# Antibody Fv variants against a DUF2190 family protein

Target, a DUF2190 family protein from Alphaproteobacteria: MKNYIHEGRAVTVTAPATVVSGQGVLVGDLFGVALRDAASGSPVDIETEGVFTLPKVSGTAINEGVRVFWDNAAGNVTTTATSNRCIGWAVGPGNYASGATTLMVKLGGPNAVAA

Starting Fv: VH: QVQLQESGPGLVAPSQSLSITCTVSGFSLSSEDFNWVRQPPGKGLEWLGMIDGDDDKEYNSALKSRLSISKDNSKSQVFLKMNSLHTDDTARYYCARARNGRMDYWGQGTTVTVSS VL: DIVLTQSPASLSASVGETVTITCRASGNILNMLAWYQQKQGKSPQLLVYYARTLYDGVPSRFSGSGSGTQYSLKINSLQPDDFGSYYCQHYFDGYTFGGGTKLEIK

Predicted starting complex, target first:
């Protein structure tokens, strides 16, 4: 294919703010995990696939396999869909207690997740 | 008004057990995370453990064999038990509410002295 | 377990000066770091959470910064009421405090 560029697992974006390695990054509707530190406006590679430890909203238990969303204002993962981008599923093994501060998320595409 | 108040024994002998109660008003225990933190005289803060709204618990790994945290939702009370006390366990003990990285409500603390 | 190393252990400064306290984590804590102020004989008070977010009612002369494993608390234009101890704390895996910084006002 003459229009193939590269595998799209990791992509380069313009950092929307100062970001750090391992941080969730949202650019428009695209979510990924930053591979390096980067200043605002600088290019940064983000991983758009895989399983990552991310900050979890407190006060809500999140069960294994549940669809999860990124709250970009809070900088954490929630189960509240309103105003938040779907980023994948909570993965275990096991569930995340309401007081857990992190969870593992398998990143996935936003399409085909309608109820 | 949210308030947390610790009560404990004051003086305890070494090798005995410590029991401290945190009485909470102004919100439901079933919806919040509660933490125990201690501070030895002239020293820094040390996190001991927490209990969440669903009764799941986490403990400081260095102390977990001696710690037990529980609560009674109907009495609005959170409990700390520590076994096998040493004189190094002399400290002011605090309970605190945490939410989304905010340990924003603290009790006044209660002083426990461990001595013969 | 992630260890927080706080520096300096103590410092003295005059009213009106700017000071910076640092907190180094032994591993990446994903900005899940809070700062507390403790005045003598009082309970700790939350200043900053998520590394940079100011808690409601905290004066804007306090600011948090940093990322990954290195974090700082900056206090601009020190006031007499700012003396006391300052603690960093991560909430990445449990809640672990740094060793503290005692700030003395001349």
């Amino acid at each position: 294919m003459k229009n193939y560029i590269h595998e799209g697992r990791a992509v380069t974006v313009t950092a929307p703010a100062t970001v750090v390695s391992g941080q969730g990054v949202l650019v428009g509707d695209l979510f990924g995990v930053a591979l390096r530190d980067a200043a605002s406006g600088s290019p940064v590679d983000i991983e758009t696939e895989g399983v990552f430890t991310l900050p979890k909203v407190s006060g809500t238990a999140i069960n294994e396999g549940v669809r999860v969303f990124w709250d970009n204002a809070a900088g954490n993962v929630t189960t509240t869909a309103t105003s938040n981008r779907c980023i994948g599923w909570a993965v275990g093994p096991g569930n995340y207690a309401s007081g857990a501060t992190t969870l593992m998320v398998k990143l996935g595409g936003p399409n085909a997740v309608a109820a | 008004q949210v308030q947390l108040q610790e009560s404990g024994p004051g003086l305890v002998a070494p090798s005995q057990s410590l029991s401290i109660t945190c009485t909470v008003s102004g919100f439901s225990l079933s919806s919040e995370d509660f933490n125990w933190v201690r501070q030895p005289p002239g020293k820094g803060l040390e996190w001991l453990g927490m209990i969440d709204g669903d009764d799941d618990k986490e403990y400081n790994s260095a102390l977990k064999s001696r710690l037990s945290i529980s609560k009674d939702n109907s009495k609005s009370q959170v409990f700390l038990k520590m076994n096998s006390l040493h004189t190094d366990d002399t400290a002011r003990y605090y309970c605190a509410r945490a939410r989304n990285g905010r340990m924003d409500y603290w009790g006044q603390g209660t002083t426990v002295t461990v001595s013969s | 377990d992630i260890v927080l190393t706080q520096s300096p252990a103590s410092l003295s400064a005059s009213v009106g000066e700017t000071v910076t306290i640092t907190c180094r984590a032994s591993g990446n804590i994903l900005n899940m770091l809070a700062w507390y102020q403790q005045k003598q004989g009082k309970s700790p008070q939350l200043l900053v959470y998520y590394a940079r977010t100011l808690y409601d009612g905290v004066p804007s002369r306090f600011s948090g910064s940093g990322s990954g494993t290195q974090y700082s608390l900056k206090i601009n234009s020190l006031q007499p009421d700012d003396f006391g101890s300052y603690y960093c704390q991560h909430y990445f895996d449990g809640y672990t405090f740094g060793g503290g910084t005692k700030l003395e006002i001349k």

The site combined strand residues, including Thr53, Pro55, Gly75 and Thr102, with loops around Val20, Ser58 and Ala97 to Thr101. Numbering runs sequentially along each chain, and residues without a VH or VL label belong to the target. All structures and binding effects described here were computed, not measured.

## 1. VL N28R and F92W

In CDR-L1, VL Asn28 grazed Ser21. In CDR-L3, VL Phe92 rested against Thr53 and Thr102, its backbone hydrogen-bonded to Thr101. The variant was predicted to weaken binding greatly, and the start remained the working design. No reliable complex emerged, but either larger side chain may have crowded the interface.

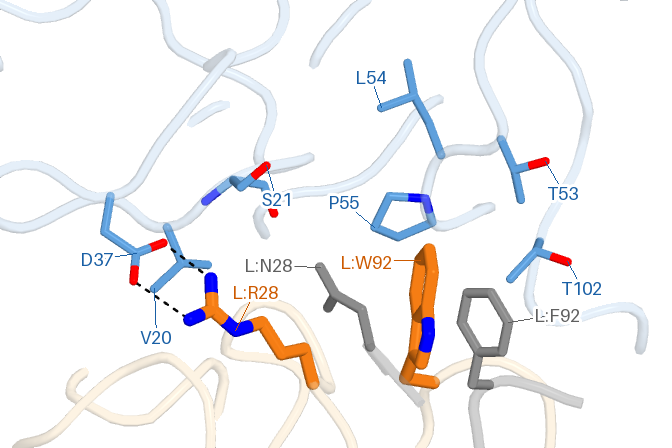
VL F92W and N28R near Ser21, Thr53 and Thr102, with old side chains gray, new ones orange and target residues blue. Each close-up shows one of several predicted models, with close polar atoms joined by dashes; only those that persist from model to model count as bonds in the text.

## 2. VH G53N, VL M32Y and Y50M

VH Gly53 brushed Ser98, VL Met32 lay against Pro55, Thr101 and Thr102, and VL Tyr50 touched Gly75 and hydrogen-bonded to its backbone. These replacements were computed to be strongly unfavorable and were dropped. The binding mode became uncertain. Methionine cannot reproduce tyrosine's hydroxyl bond, and a rigid ring may have fitted poorly at VL 32.

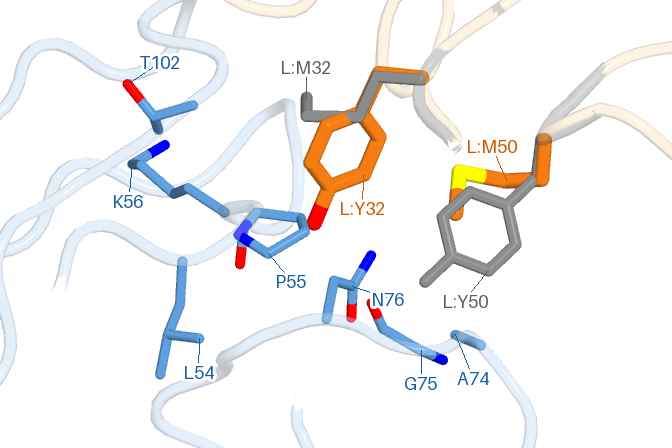
VL M32Y and Y50M, overlaid on the earlier pose near Pro55, Gly75 and Thr102.

## 3. VH F34V and VL L30I

VH Phe34 had no persistent target contact, while VL Leu30 sat against Gly22. Predicted binding was essentially unchanged, so the working design stood. VL Ile30 met Leu54 instead, VL Asn31 gained contact with Val20, and VL Tyr95 with Thr101. VH Val34 stayed off the target. The added packing brought no evident net benefit.

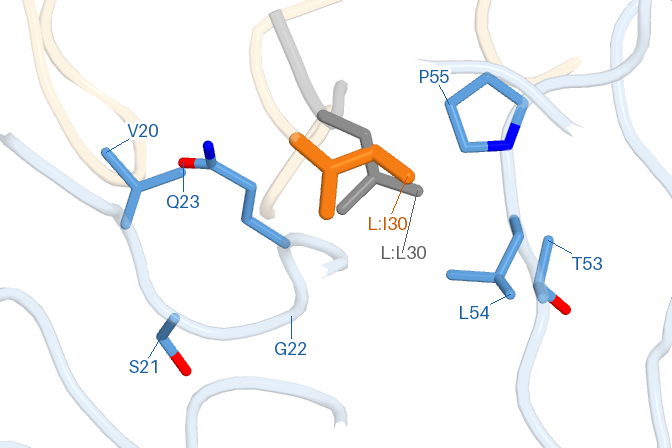
VL L30I near Gly22 and Leu54.

## 4. VH R99N and VL Y50W

VH Arg99, in CDR-H3, only skimmed Ser58, whereas VL Tyr50, in CDR-L2, held the Gly75 backbone. The pair was predicted to weaken binding sharply and was discarded. Its placement was unreliable. Tryptophan is bulkier and lacks tyrosine's hydroxyl, a plausible problem, although the lost VH charge could also have mattered.

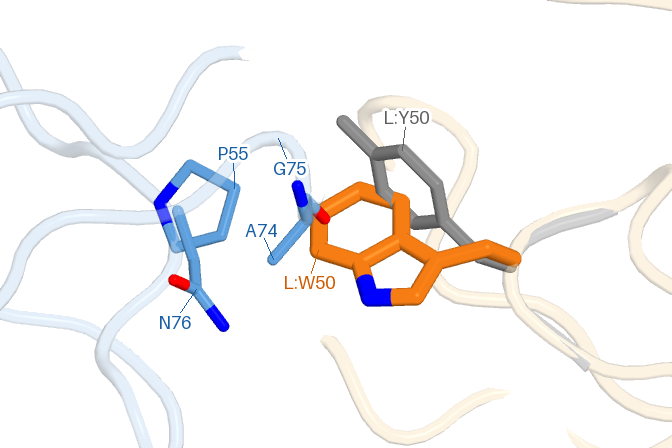
VL Y50W, overlaid on the earlier pose near Pro55, Gly75 and Asn76.

## 5. VH N100S and VL M32I

VH Asn100 hydrogen-bonded to Ser58 through both side chain and backbone, and VL Met32 bridged Pro55, Thr101 and Thr102. Computed to be highly unfavorable, the variant was set aside. It had no dependable pose. Serine may have been too short to keep the bonding pattern, and branched isoleucine lacks methionine's reach.

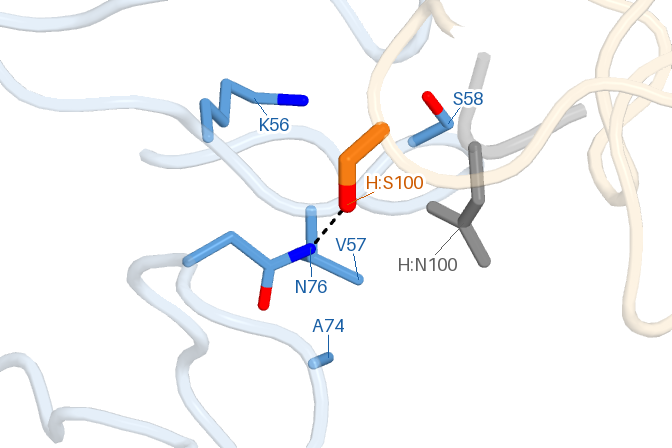
VH N100S near Val57 and Ser58.

## 6. VH D52E, VL Y50V and F92V

VH Asp52, in CDR-H2, touched Gly99 and hydrogen-bonded to its backbone. VL Tyr50 engaged Gly75, and VL Phe92 covered Thr53 and Thr102. The combination was predicted to weaken binding severely and was not kept. New contacts could not be assigned. Losing both rings probably cost packing, and glutamate's extra carbon may have misplaced the carboxylate.

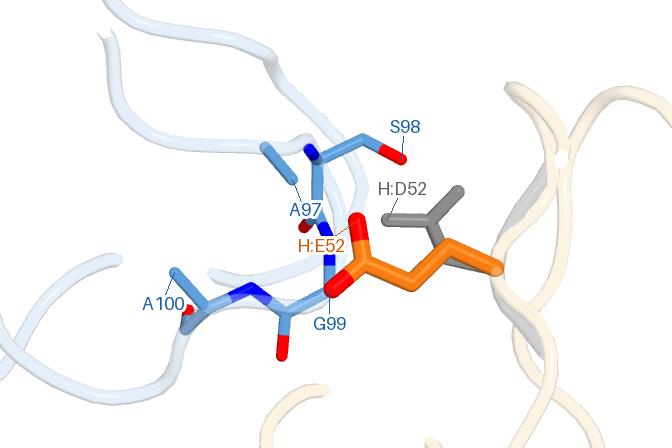
VH D52E, overlaid on the earlier pose near Ser98 and Gly99.

## 7. VH R99K and VL L30I

VH Arg99 lay at the fringe of Ser58, and VL Leu30 touched Gly22. This variant was predicted to strengthen binding and became the working design. VH Lys99 still only grazed Ser58, but VL Ile30 now packed against Thr53, Leu54 and Pro55, a patch suited to a branched hydrocarbon. That broader contact may have helped, yet VL L30I had brought no net gain in variant 3, so it could not take sole credit.

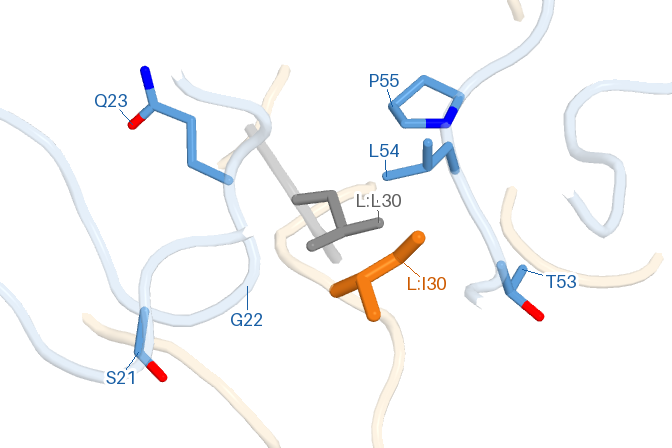
VL L30I near Thr53, Leu54 and Pro55.

## 8. VH A98S and R102Y

Neither VH Ala98 nor VH Arg102, both in CDR-H3, contacted the target consistently. The replacements were computed to be roughly neutral and were not adopted. Both new residues also stayed off the target, which probably explained the tolerance, although the VL Phe92 backbone bond to Thr101 disappeared.

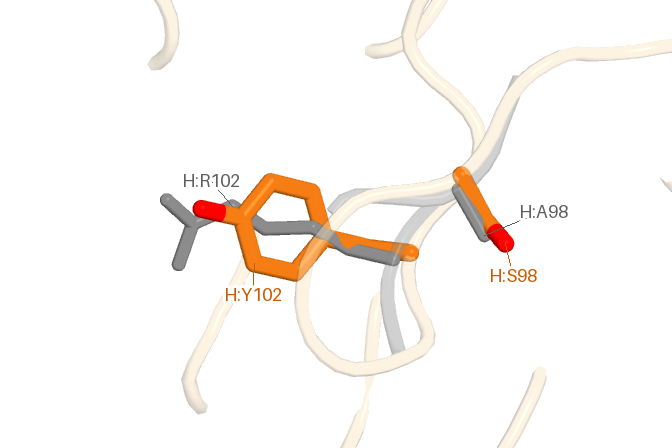
VH A98S and R102Y, with no target residue close enough to be drawn.

## 9. VH F34V and VL Y95P

VH Phe34 lay away from the target, and VL Tyr95 lightly touched Gly99 and Thr101. Binding was predicted to weaken markedly, leaving variant 7 as the working design. Neither new residue made a lasting contact, though VH Asp54 gained a hydrogen bond to Ser98 and VH Asn100 packed against Ser58. Since VH F34V had appeared in a neutral variant, the likelier cause was proline, which removed an aromatic ring and may have distorted CDR-L3.

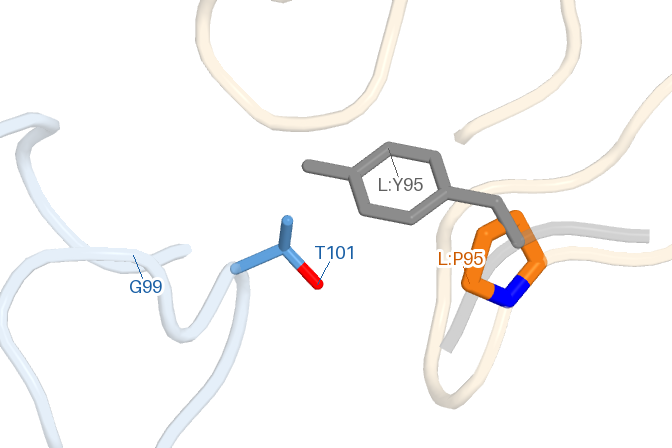
VL Y95P near Gly99 and Thr101.

## 10. VL M32Q and Y95F

VL Met32 nestled against Pro55, Thr101 and Thr102, while VL Tyr95 brushed Gly99 and Thr101. The pair was computed to be very unfavorable and was dropped. No trustworthy arrangement was found. Glutamine has about methionine's length, but its polar amide may have suited the proline ring and threonine methyls poorly. The missing tyrosine hydroxyl was another possible cause.

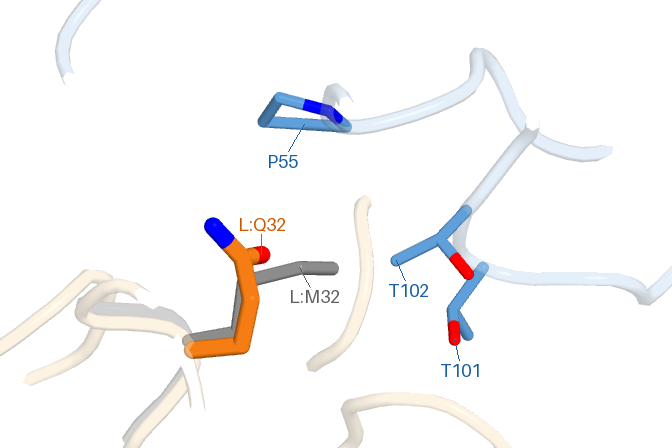
VL M32Q, overlaid on the earlier pose near Pro55, Thr101 and Thr102.

## 11. VH G53T and VL I30E

VH Gly53 was just within reach of Ser98, and VL Ile30 covered Thr53, Leu54 and Pro55. Predicted to weaken binding substantially, the variant went no further. Its pose was unresolved. Burying a carboxylate against this largely nonpolar patch would be costly, and threonine may have strained CDR-H2 where glycine allowed flexibility.

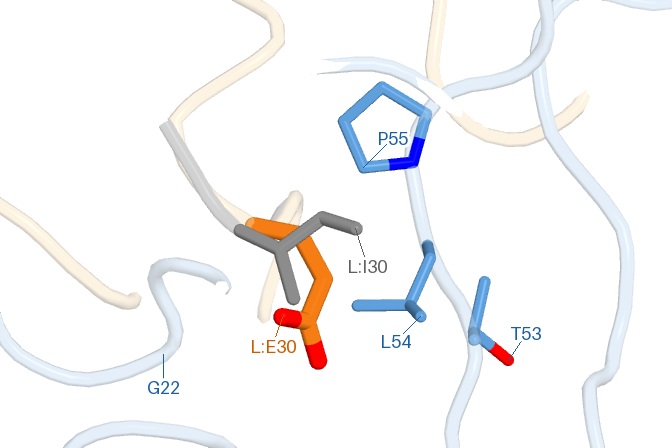
VL I30E, overlaid on the earlier pose near Thr53, Leu54 and Pro55.

## 12. VH D33N, VL I30V and N31V

VH Asp33, in CDR-H1, skimmed Ser58, Ser98 and Gly99. VL Ile30 lay along Thr53 to Pro55, and VL Asn31 touched Val20. The set was computed to be strongly unfavorable and was not retained. Without a credible complex, the cause stayed open: a lost charge, reduced reach at VL 30, or branching at VL 31.

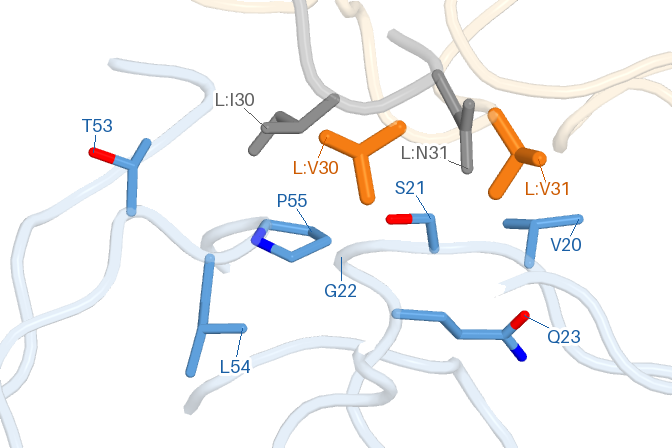
VL I30V and N31V near Val20, Leu54 and Pro55.

## 13. VH D33H, D56V and VL I30H

VH Asp33 bordered Ser58, Ser98 and Gly99, VH Asp56 rested on Ala97, and VL Ile30 met Thr53 to Pro55. A large weakening of binding was predicted, so variant 7 stayed in place. The modelled orientation was unreliable. Removing two carboxylates may have unsettled the VH loops, and polar, flat histidine probably substituted poorly for isoleucine.

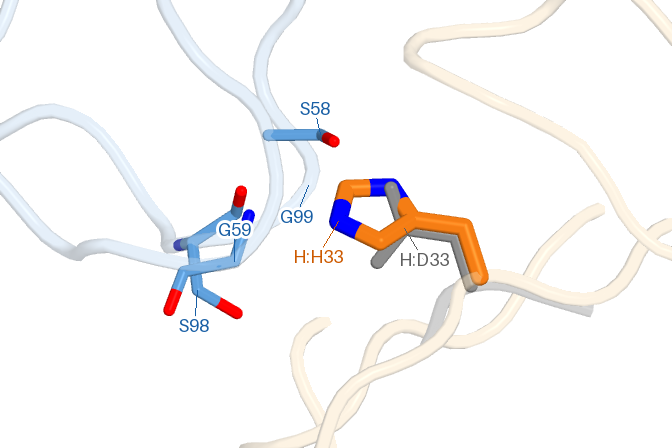
VH D33H, overlaid on the earlier pose near Ser58, Ser98 and Gly99.

## 14. VH S30T, VL N31Q and D93G

VH Ser30 and VL Asp93 had no regular target contact, while VL Asn31 leaned on Val20. The replacements were computed to be favorable, and all three entered the working design. VH Thr30 remained off the target, and VL Gln31 kept the Val20 contact. The VL Gly93 backbone hydrogen-bonded to Thr101 as VL Phe92 lost that bond. Glutamine's reach or glycine's flexibility may have improved the fit, but this exchange of bonds did not clearly explain the gain.

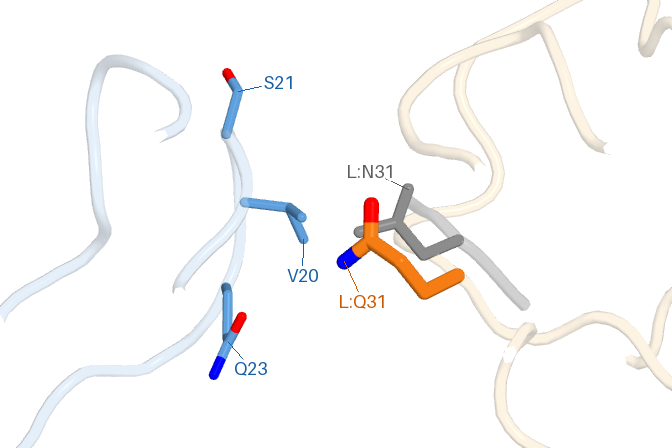
VL N31Q near Val20, Ser21 and Gln23.

## 15. VL Y91A and G93D

VL Tyr91 and VL Gly93 each hydrogen-bonded to Thr101 through the backbone. The variant, which restored the original aspartate, was predicted to strengthen binding and was carried forward. VL Ala91 kept its bond and also packed against Thr101, while VL Asp93 made no stable contact. VL Tyr50 gained a hydrogen bond to Asn76 and VL Arg52 one to Gln23. VL Ile30 settled against Thr53, and VL Phe92 lost its packing on Thr102. Removing the bulky ring may have let VL seat more closely, though neither replacement was tested alone.

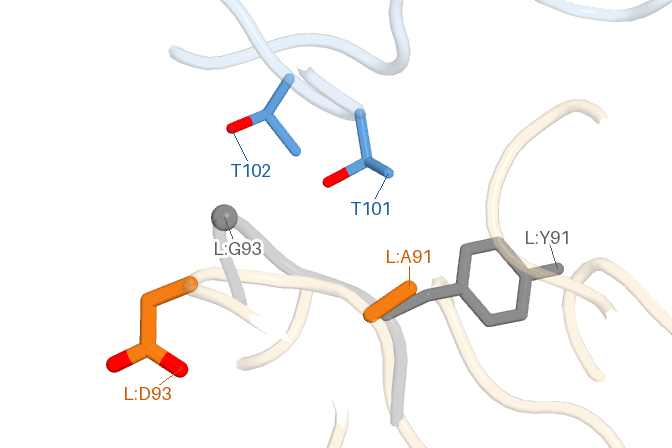
VL Y91A and G93D near Thr101 and Thr102.

## Final design and target preferences

Variant 15 was the best design overall: VH: QVQLQESGPGLVAPSQSLSITCTVSGFSLTSEDFNWVRQPPGKGLEWLGMIDGDDDKEYNSALKSRLSISKDNSKSQVFLKMNSLHTDDTARYYCARAKNGRMDYWGQGTTVTVSS VL: DIVLTQSPASLSASVGETVTITCRASGNIIQMLAWYQQKQGKSPQLLVYYARTLYDGVPSRFSGSGSGTQYSLKINSLQPDDFGSYYCQHAFDGYTFGGGTKLEIK

It carried VH S30T and R99K with VL L30I, N31Q and Y91A. Its interface was modelled with confidence, and it was predicted to bind far more strongly than the start.

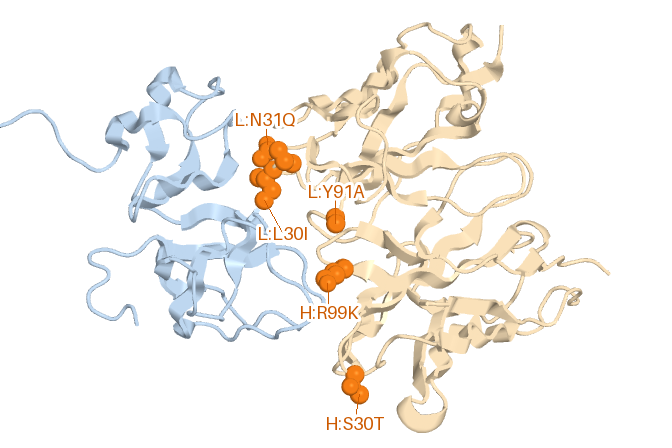
The final complex, with the target pale blue, the binder pale orange and side chains differing from the start as orange spheres.

The predictions favored nonpolar packing along Thr53 to Pro55, supplied by VL Ile30, the flexible VL Met32 and the aromatic VL Phe92. At Thr101 and Thr102, they favored CDR-L3 backbone hydrogen bonds, with a small side chain at VL 91 and tyrosine at VL 95.

Polar groups surrounded this center. VH Asp52 bonded to Ser98 and Gly99, VH Asn100 to Ser58, VL Tyr50 to Asn76, and VL Arg52 to Thr18 and Gln23. VL Gln31 and Ser67 covered Val20, while VH Met50 and Asp56 met Gly99 and Ala97.

The predictions argued against charged, polar or shorter residues at VL 30, proline at VL 95, and replacing VL Met32, Tyr50 or Phe92. Variants altering VH Asp33, Asp52, Gly53 or Asn100 also fared poorly. Because every variant combined replacements, these preferences for individual positions remained inferences.